Client: What is the target, and where does the binder sit?

Consultant: It is a blue (type 1) copper domain-containing protein from Nitrososphaerota, possibly just one domain of it. The binder, a nanobody, sits on a surface made mostly of loops.

Client: These are the starting sequences.

Target: MKQTIKENTVDIVGIESPFFSPNIINVLPRQTITFDNIDGNQHTITSVKAGTIEPDGKFDSKLLAPGKKFEITLNEKGTYEYFCAVHPPMRGKIIIS

Nanobody: QVQLQESGGGLVQAGGSLRLSCAASGNISSILNRGWYRQAPGKEREFVAGIFGTRTFYADSVKGRFTISRDNAKNTVYLQMNSLKPEDTAVYYCAAFDLSLVKFYWGQGTQVTVSS

Predicted complex (target, then binder):
Amino acid sequence: MKQTIKENTVDIVGIESPFFSPNIINVLPRQTITFDNIDGNQHTITSVKAGTIEPDGKFDSKLLAPGKKFEITLNEKGTYEYFCAVHPPMRGKIIIS
Amino acid sequence: QVQLQESGGGLVQAGGSLRLSCAASGNISSILNRGWYRQAPGKEREFVAGIFGTRTFYADSVKGRFTISRDNAKNTVYLQMNSLKPEDTAVYYCAAFDLSLVKFYWGQGTQVTVSS
Repeated sequence: MKQTIKENTVDIVGIESPFFSPNIINVLPRQTITFDNIDGNQHTITSVKAGTIEPDGKFDSKLLAPGKKFEITLNEKGTYEYFCAVHPPMRGKIIIS
Repeated sequence: QVQLQESGGGLVQAGGSLRLSCAASGNISSILNRGWYRQAPGKEREFVAGIFGTRTFYADSVKGRFTISRDNAKNTVYLQMNSLKPEDTAVYYCAAFDLSLVKFYWGQGTQVTVSS
């Protein structure tokens, strides 16, 4: 009930926990996922191999300035992990199911 | 191609200090940020400190004790480690993230051992 008020949207909230809201999001295949940088810092949304900070090439936003959005779609079911390359403790997950 | 070389590791008593250095060479034009990570035996490599432009960031476990800084003329990043604890014992790696290639460059690592 207390997820974001926008469908399939992850807010980038800051460099302190929870970092992302929600930090785990469930989305159907091929639906648009929006990352909205509502923080005052620049961030990236960079996909990584599970449990690591190693980029896996599935998506990367480049630098995302405050107030900017990044959109992706993912076709294959599964779990996708991502982090902010500027602030590595900021991690989140997308579950496509 | 970016190459990173760490120096400054060693053995130190708890409560002591060390300063690590990381010199970068090669084409650094795409480097987004520089940072320090560490890996203790049996654990995953974890973030310690990072510098992006004029901003610095720290893991909670090191805030107030460690300071990251850089000397742009030398293409070198430093980690000043104060009030060291046995829990800080690890191999310390410097890192540079290349935004164009979407990859990290890593140094070879330098051992820091903090005895009680």

Consultant: All structures here, and all verdicts on binding, are computed rather than measured. Numbering is sequential along each chain, with no antibody scheme. Each step mutates the parent sequence, the best nanobody so far.

Client: L99 in CDR3 touches target K62 and forms a backbone hydrogen bond with it. Is L to P at position 99 favourable or unfavourable?

Consultant: Strongly unfavourable, by prediction. No reliable pose emerges. Proline lacks an amide hydrogen and restricts the backbone, which may disrupt that bond.

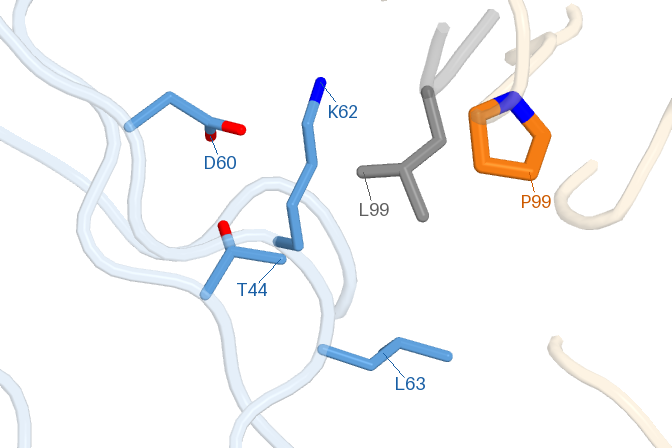
L to P at position 99, overlaid on the parent's pose near target D60, K62 and L63, with the old side chain gray, the new orange and target residues blue. These views use one predicted model apiece and draw its polar contacts as dashes; some don't hold up in repeat predictions, and the text doesn't count them.

Client: L32 in CDR1 contacts target L63 and V86; F97 in CDR3 contacts target P55 and A85. True or false: L to I at position 32 with F to Y at position 97 weakens binding.

Consultant: False, predicted binding strengthens, and both are carried forward. I32 retains only target L63, and Y97 only target A85, so the contacts don't explain the gain.

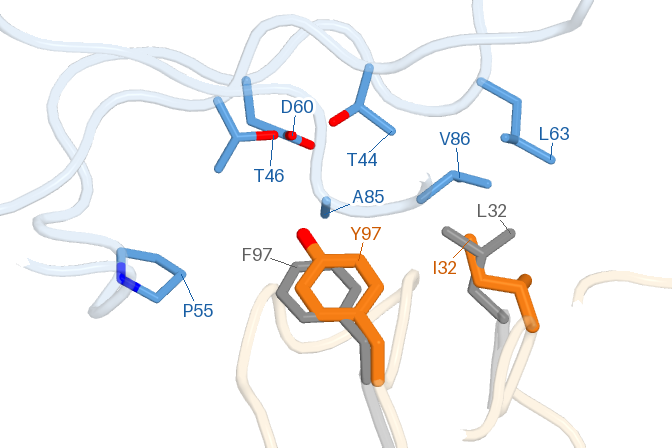
L to I at position 32 and F to Y at position 97, near target P55, L63, A85 and V86.

Client: F52 in CDR2 lies against target Q42, L63 and V86. Is the variant with F to I at position 52 predicted to bind better?

Consultant: No, predicted far worse. Isoleucine reaches only V86, and binder F57 loses target P89. The broad ring probably bridges residues that a smaller side chain cannot.

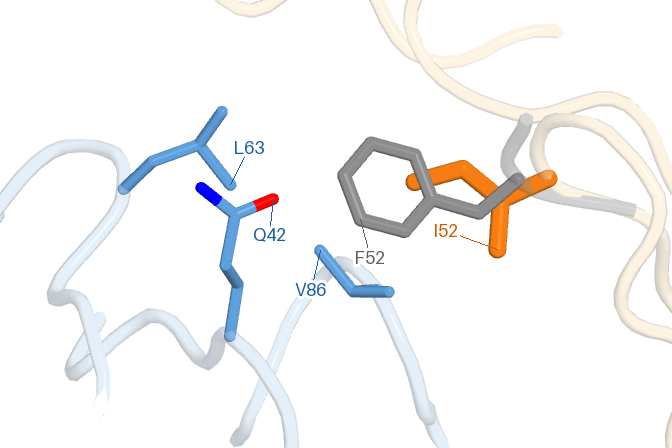
F to I at position 52, beside target Q42, L63 and V86.

Client: F57 in CDR2 rests on target I15, H87 and P89. Would F to W at position 57 improve the binder?

Consultant: Probably not; it looks worse. Tryptophan keeps H87 and gains V86 but gives up I15 and P89, suggesting the larger ring fits differently.

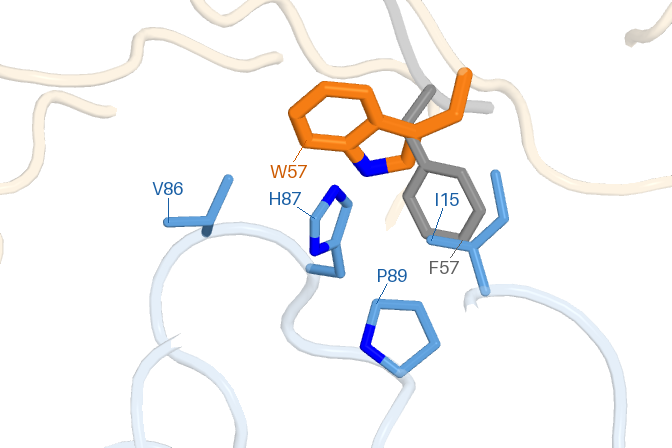
F to W at position 57, among target I15, V86, H87 and P89.

Client: Binder G53 in CDR2 has no consistent contact, while L99 touches target K62 and L63. How do you rate G to E at position 53 with L to G at position 99?

Consultant: Favourable in the prediction, making this the parent sequence. E53 grazes target Q42, and G99 keeps the backbone bond to K62. Binder N33 and Y37 gain target V86 and P88, respectively. The binder may settle more closely, but neither mutation can be credited alone.

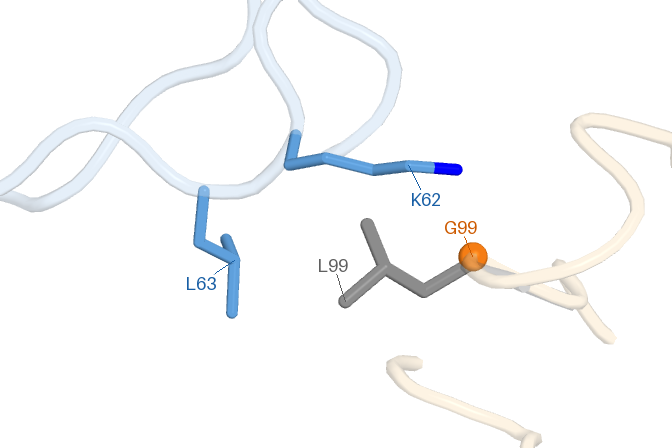
L to G at position 99, beside target K62 and L63.

Client: F57 covers target I15, H87 and P89; F104 in CDR3 touches target F83. True or false: F to H at position 57 with F to Q at position 104 weakens binding.

Consultant: True, predicted binding is much weaker. H57 keeps only P89, and Q104 touches target I53 instead of F83. Despite new contacts elsewhere, making both side chains polar probably sacrifices hydrophobic packing.

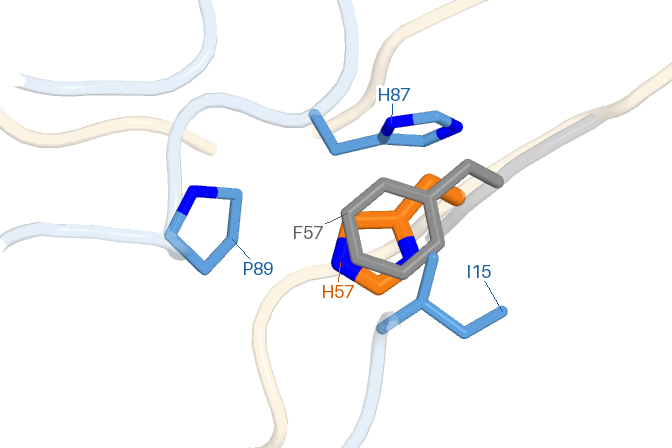
F to H at position 57, near target I15, H87 and P89.

Client: S100 in CDR3 makes a backbone hydrogen bond to target K62. Does S to D at position 100 give a better predicted binder?

Consultant: No, a comparable one, so serine stays. The bond persists, presumably because it uses the main chain.

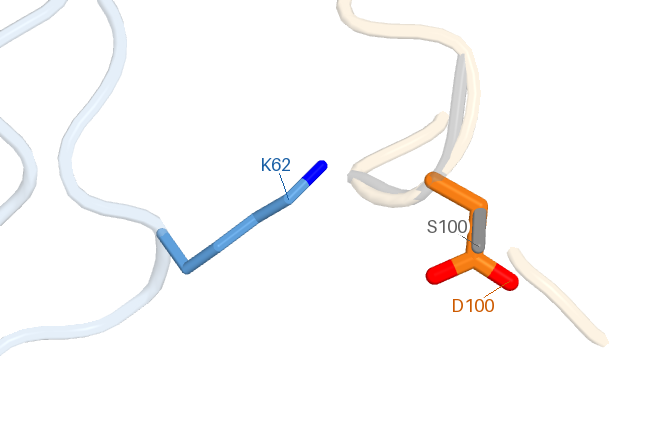
S to D at position 100, beside target K62.

Client: I32 touches target L63. Would reverting it, I to L at position 32, help?

Consultant: Probably not; it looks unchanged, and isoleucine stays. Leucine also reaches L63, though binder N33 loses target V86. This hints that Y97 drove the earlier gain.

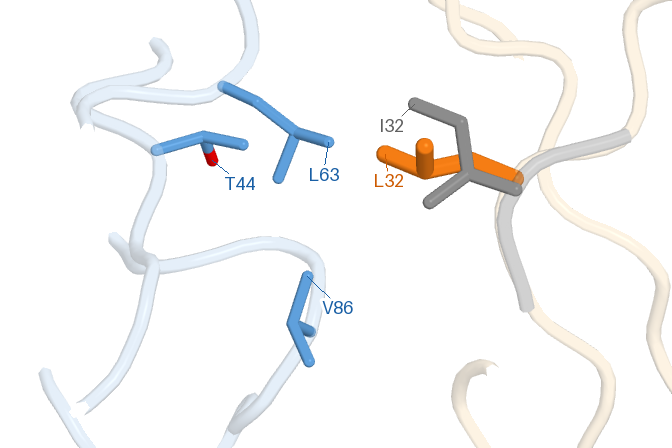
I to L at position 32, near target T44, L63 and V86.

Client: F52 spans target Q42, L63 and V86, and S100 bonds to target K62. Is F to V at position 52 with S to D at position 100 favourable?

Consultant: It is predicted to be highly unfavourable. The pose shifts, valine only brushes target V86 and H87, and both backbone bonds to K62 disappear. Since D100 alone looks neutral, losing the ring is the likely cause.

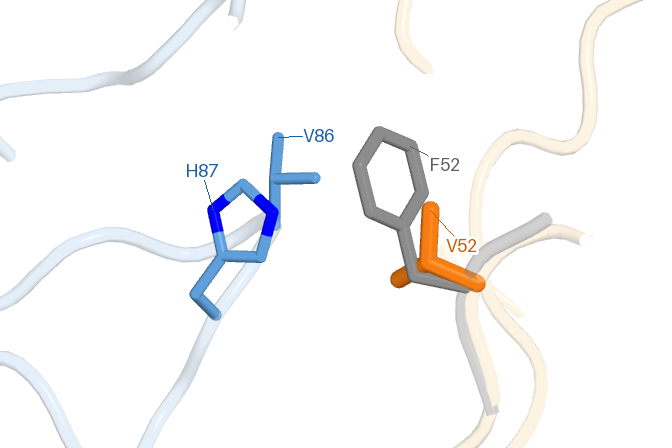
F to V at position 52, with the parent overlaid on the new pose, near target V86 and H87.

Client: N33 in CDR1 touches target V86, and S100 bonds to target K62. True or false: N to L at position 33 with S to R at position 100 weakens binding.

Consultant: True, greatly so in the prediction, with no dependable pose. Leucine removes a polar group, and arginine might repel K62, but their effects can't be separated.

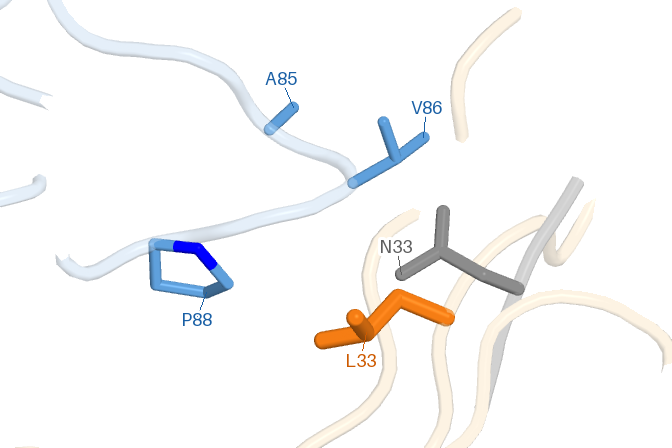
N to L at position 33, near target A85, V86 and P88.

Client: Binder R55 in CDR2 hydrogen-bonds to target N41, and Y97 contacts target A85. Is R to I at position 55 with Y to W at position 97 predicted to be better?

Consultant: No, far worse, and its placement is uncertain. Isoleucine's side chain cannot hydrogen-bond, and tryptophan may be too bulky; either could be responsible.

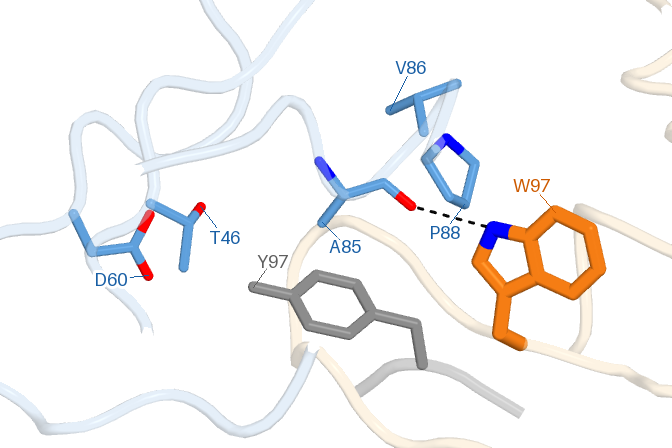
Y to W at position 97, near target T46, D60 and A85.

Client: Would F to S at position 57, replacing the ring on target I15, H87 and P89, make a better binder?

Consultant: Probably not; the model rates it worse. Serine holds no lasting contact, and is likely too small and polar to cover that patch.

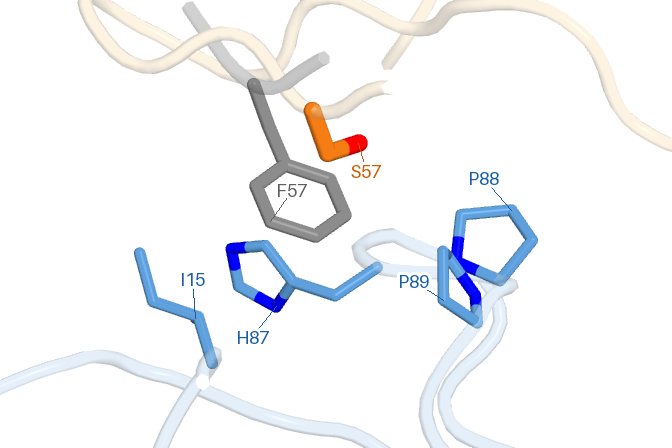
F to S at position 57, near target I15, H87 and P89.

Client: Y97 meets target A85, and S100 bonds to target K62. Favourable or unfavourable: Y to R at position 97 with S to L at position 100?

Consultant: Very unfavourable, as computed, without a trustworthy pose. Charge may suit the spot against A85 poorly, though L100 could also contribute.

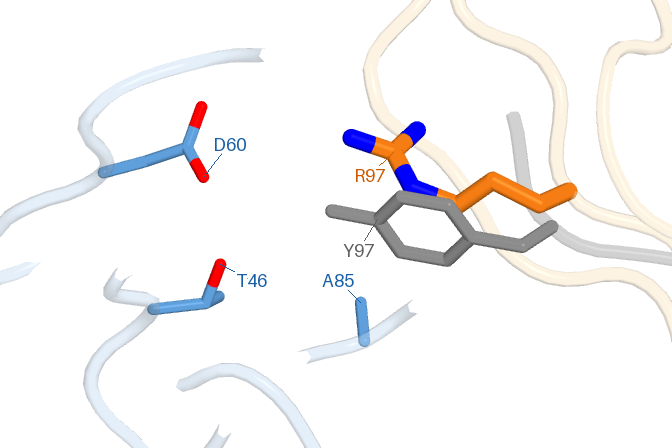
Y to R at position 97, overlaid on the parent's pose near target T46, D60 and A85.

Client: Binder E53 only skims target Q42. True or false: E to P at position 53 weakens binding.

Consultant: True, modelled binding drops sharply. Proline touches target V86, but the pose moves, and framework residues Y37 and F47 both lose target P88. Proline may distort CDR2.

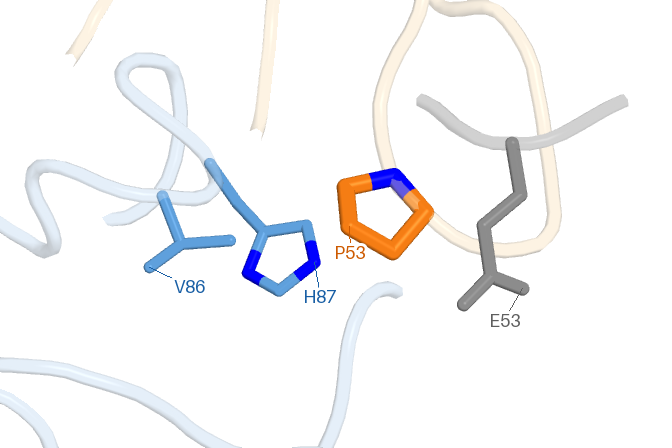
E to P at position 53, with the parent overlaid on the new pose, near target V86 and H87.

Client: F57 contacts target I15, H87 and P89; G99 bonds to target K62. Is F to I at position 57 with G to D at position 99 a predicted improvement?

Consultant: No, it is predicted worse. I57 misses I15. D99 keeps its bond but puts negative charge near target D60, while binder S100 loses its bond to K62. Poorer packing and repulsion may both matter.

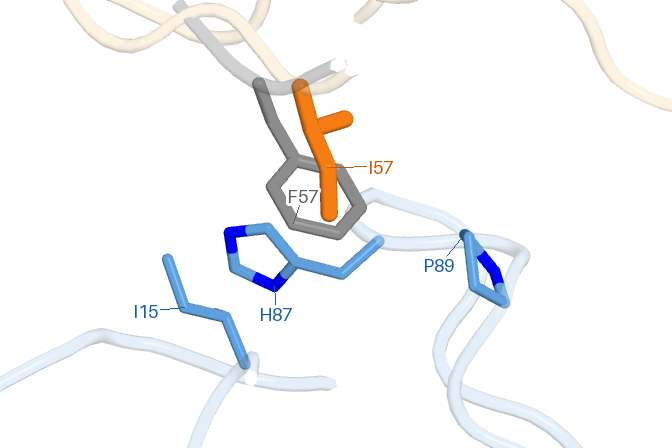
F to I at position 57, beside target I15, H87 and P89.

Client: Would F to V at position 57, at that same target patch of I15, H87 and P89, improve things?

Consultant: Probably not; it comes out worse. Valine keeps H87 and P89 but misses I15, as does every replacement tried here, suggesting that phenylalanine's shape matters.

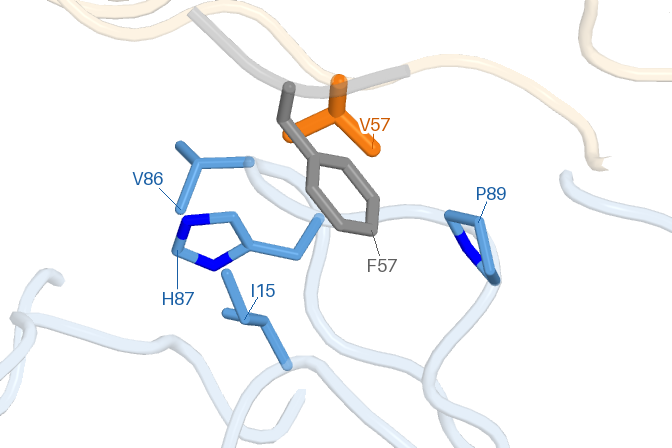
F to V at position 57, near target I15, H87 and P89.

Client: G99 offers only its backbone bond to target K62. Is G to F at position 99 favourable or unfavourable?

Consultant: Favourable, by prediction, and it is kept. The bond survives, and the ring lies against target T44, L63 and V86. That added packing probably outweighs binder I32 losing L63 and N33 losing V86.

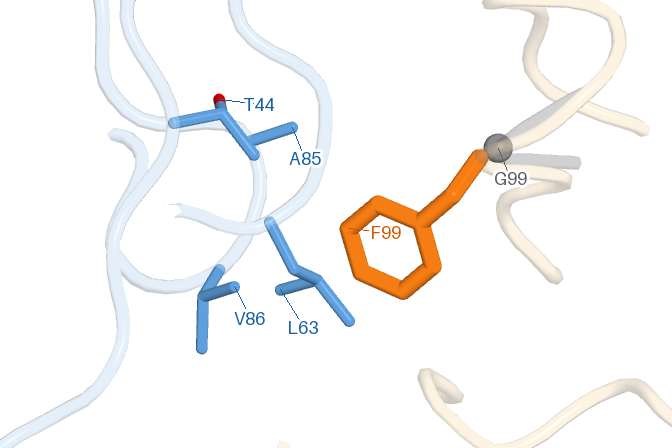
G to F at position 99, among target T44, L63 and V86.

Client: Which design is best overall?

Consultant: That one, with I32, E53, Y97 and F99. It is predicted to bind far better than the start, with a confidently modelled interface.

Final sequence: QVQLQESGGGLVQAGGSLRLSCAASGNISSIINRGWYRQAPGKEREFVAGIFETRTFYADSVKGRFTISRDNAKNTVYLQMNSLKPEDTAVYYCAAYDFSLVKFYWGQGTQVTVSS

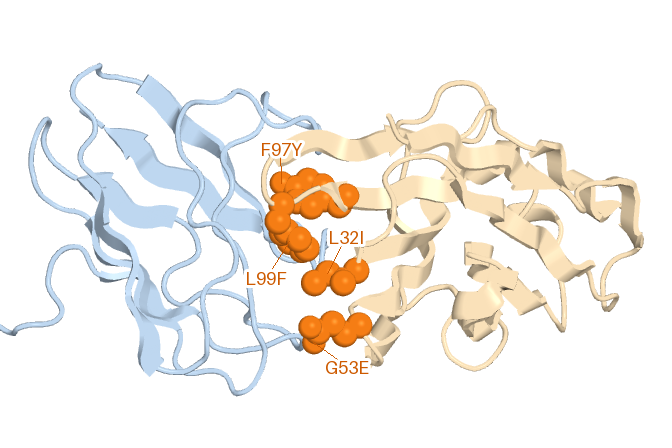
The whole final complex, with the target pale blue, the binder pale orange and side chains differing from the start as orange spheres.

Client: So what does this target want from a binder?

Consultant: The predictions favour phenylalanine at three binder positions: 52 against target Q42, L63 and V86; 57 against target I15, H87 and P89; and 99 against target T44, L63 and V86. They also favour tyrosine at 97, on target A85, and backbone bonds from 99 and 100 to target K62.

Binder N33 and R55 supply hydrogen bonds to the target's A85 backbone and N41. Binder Y37, F47, V102, F104 and W106 add packing around target I53, P55, F83, P88 and P89, though none of these seven is tested alone. Position 32 accepts leucine or isoleucine, and 100 serine or aspartate.

The predictions argue against proline at binder positions 53 and 99, smaller aliphatic side chains at 52, any of the tested replacements at 57 and, less certainly, negative charge near target D60.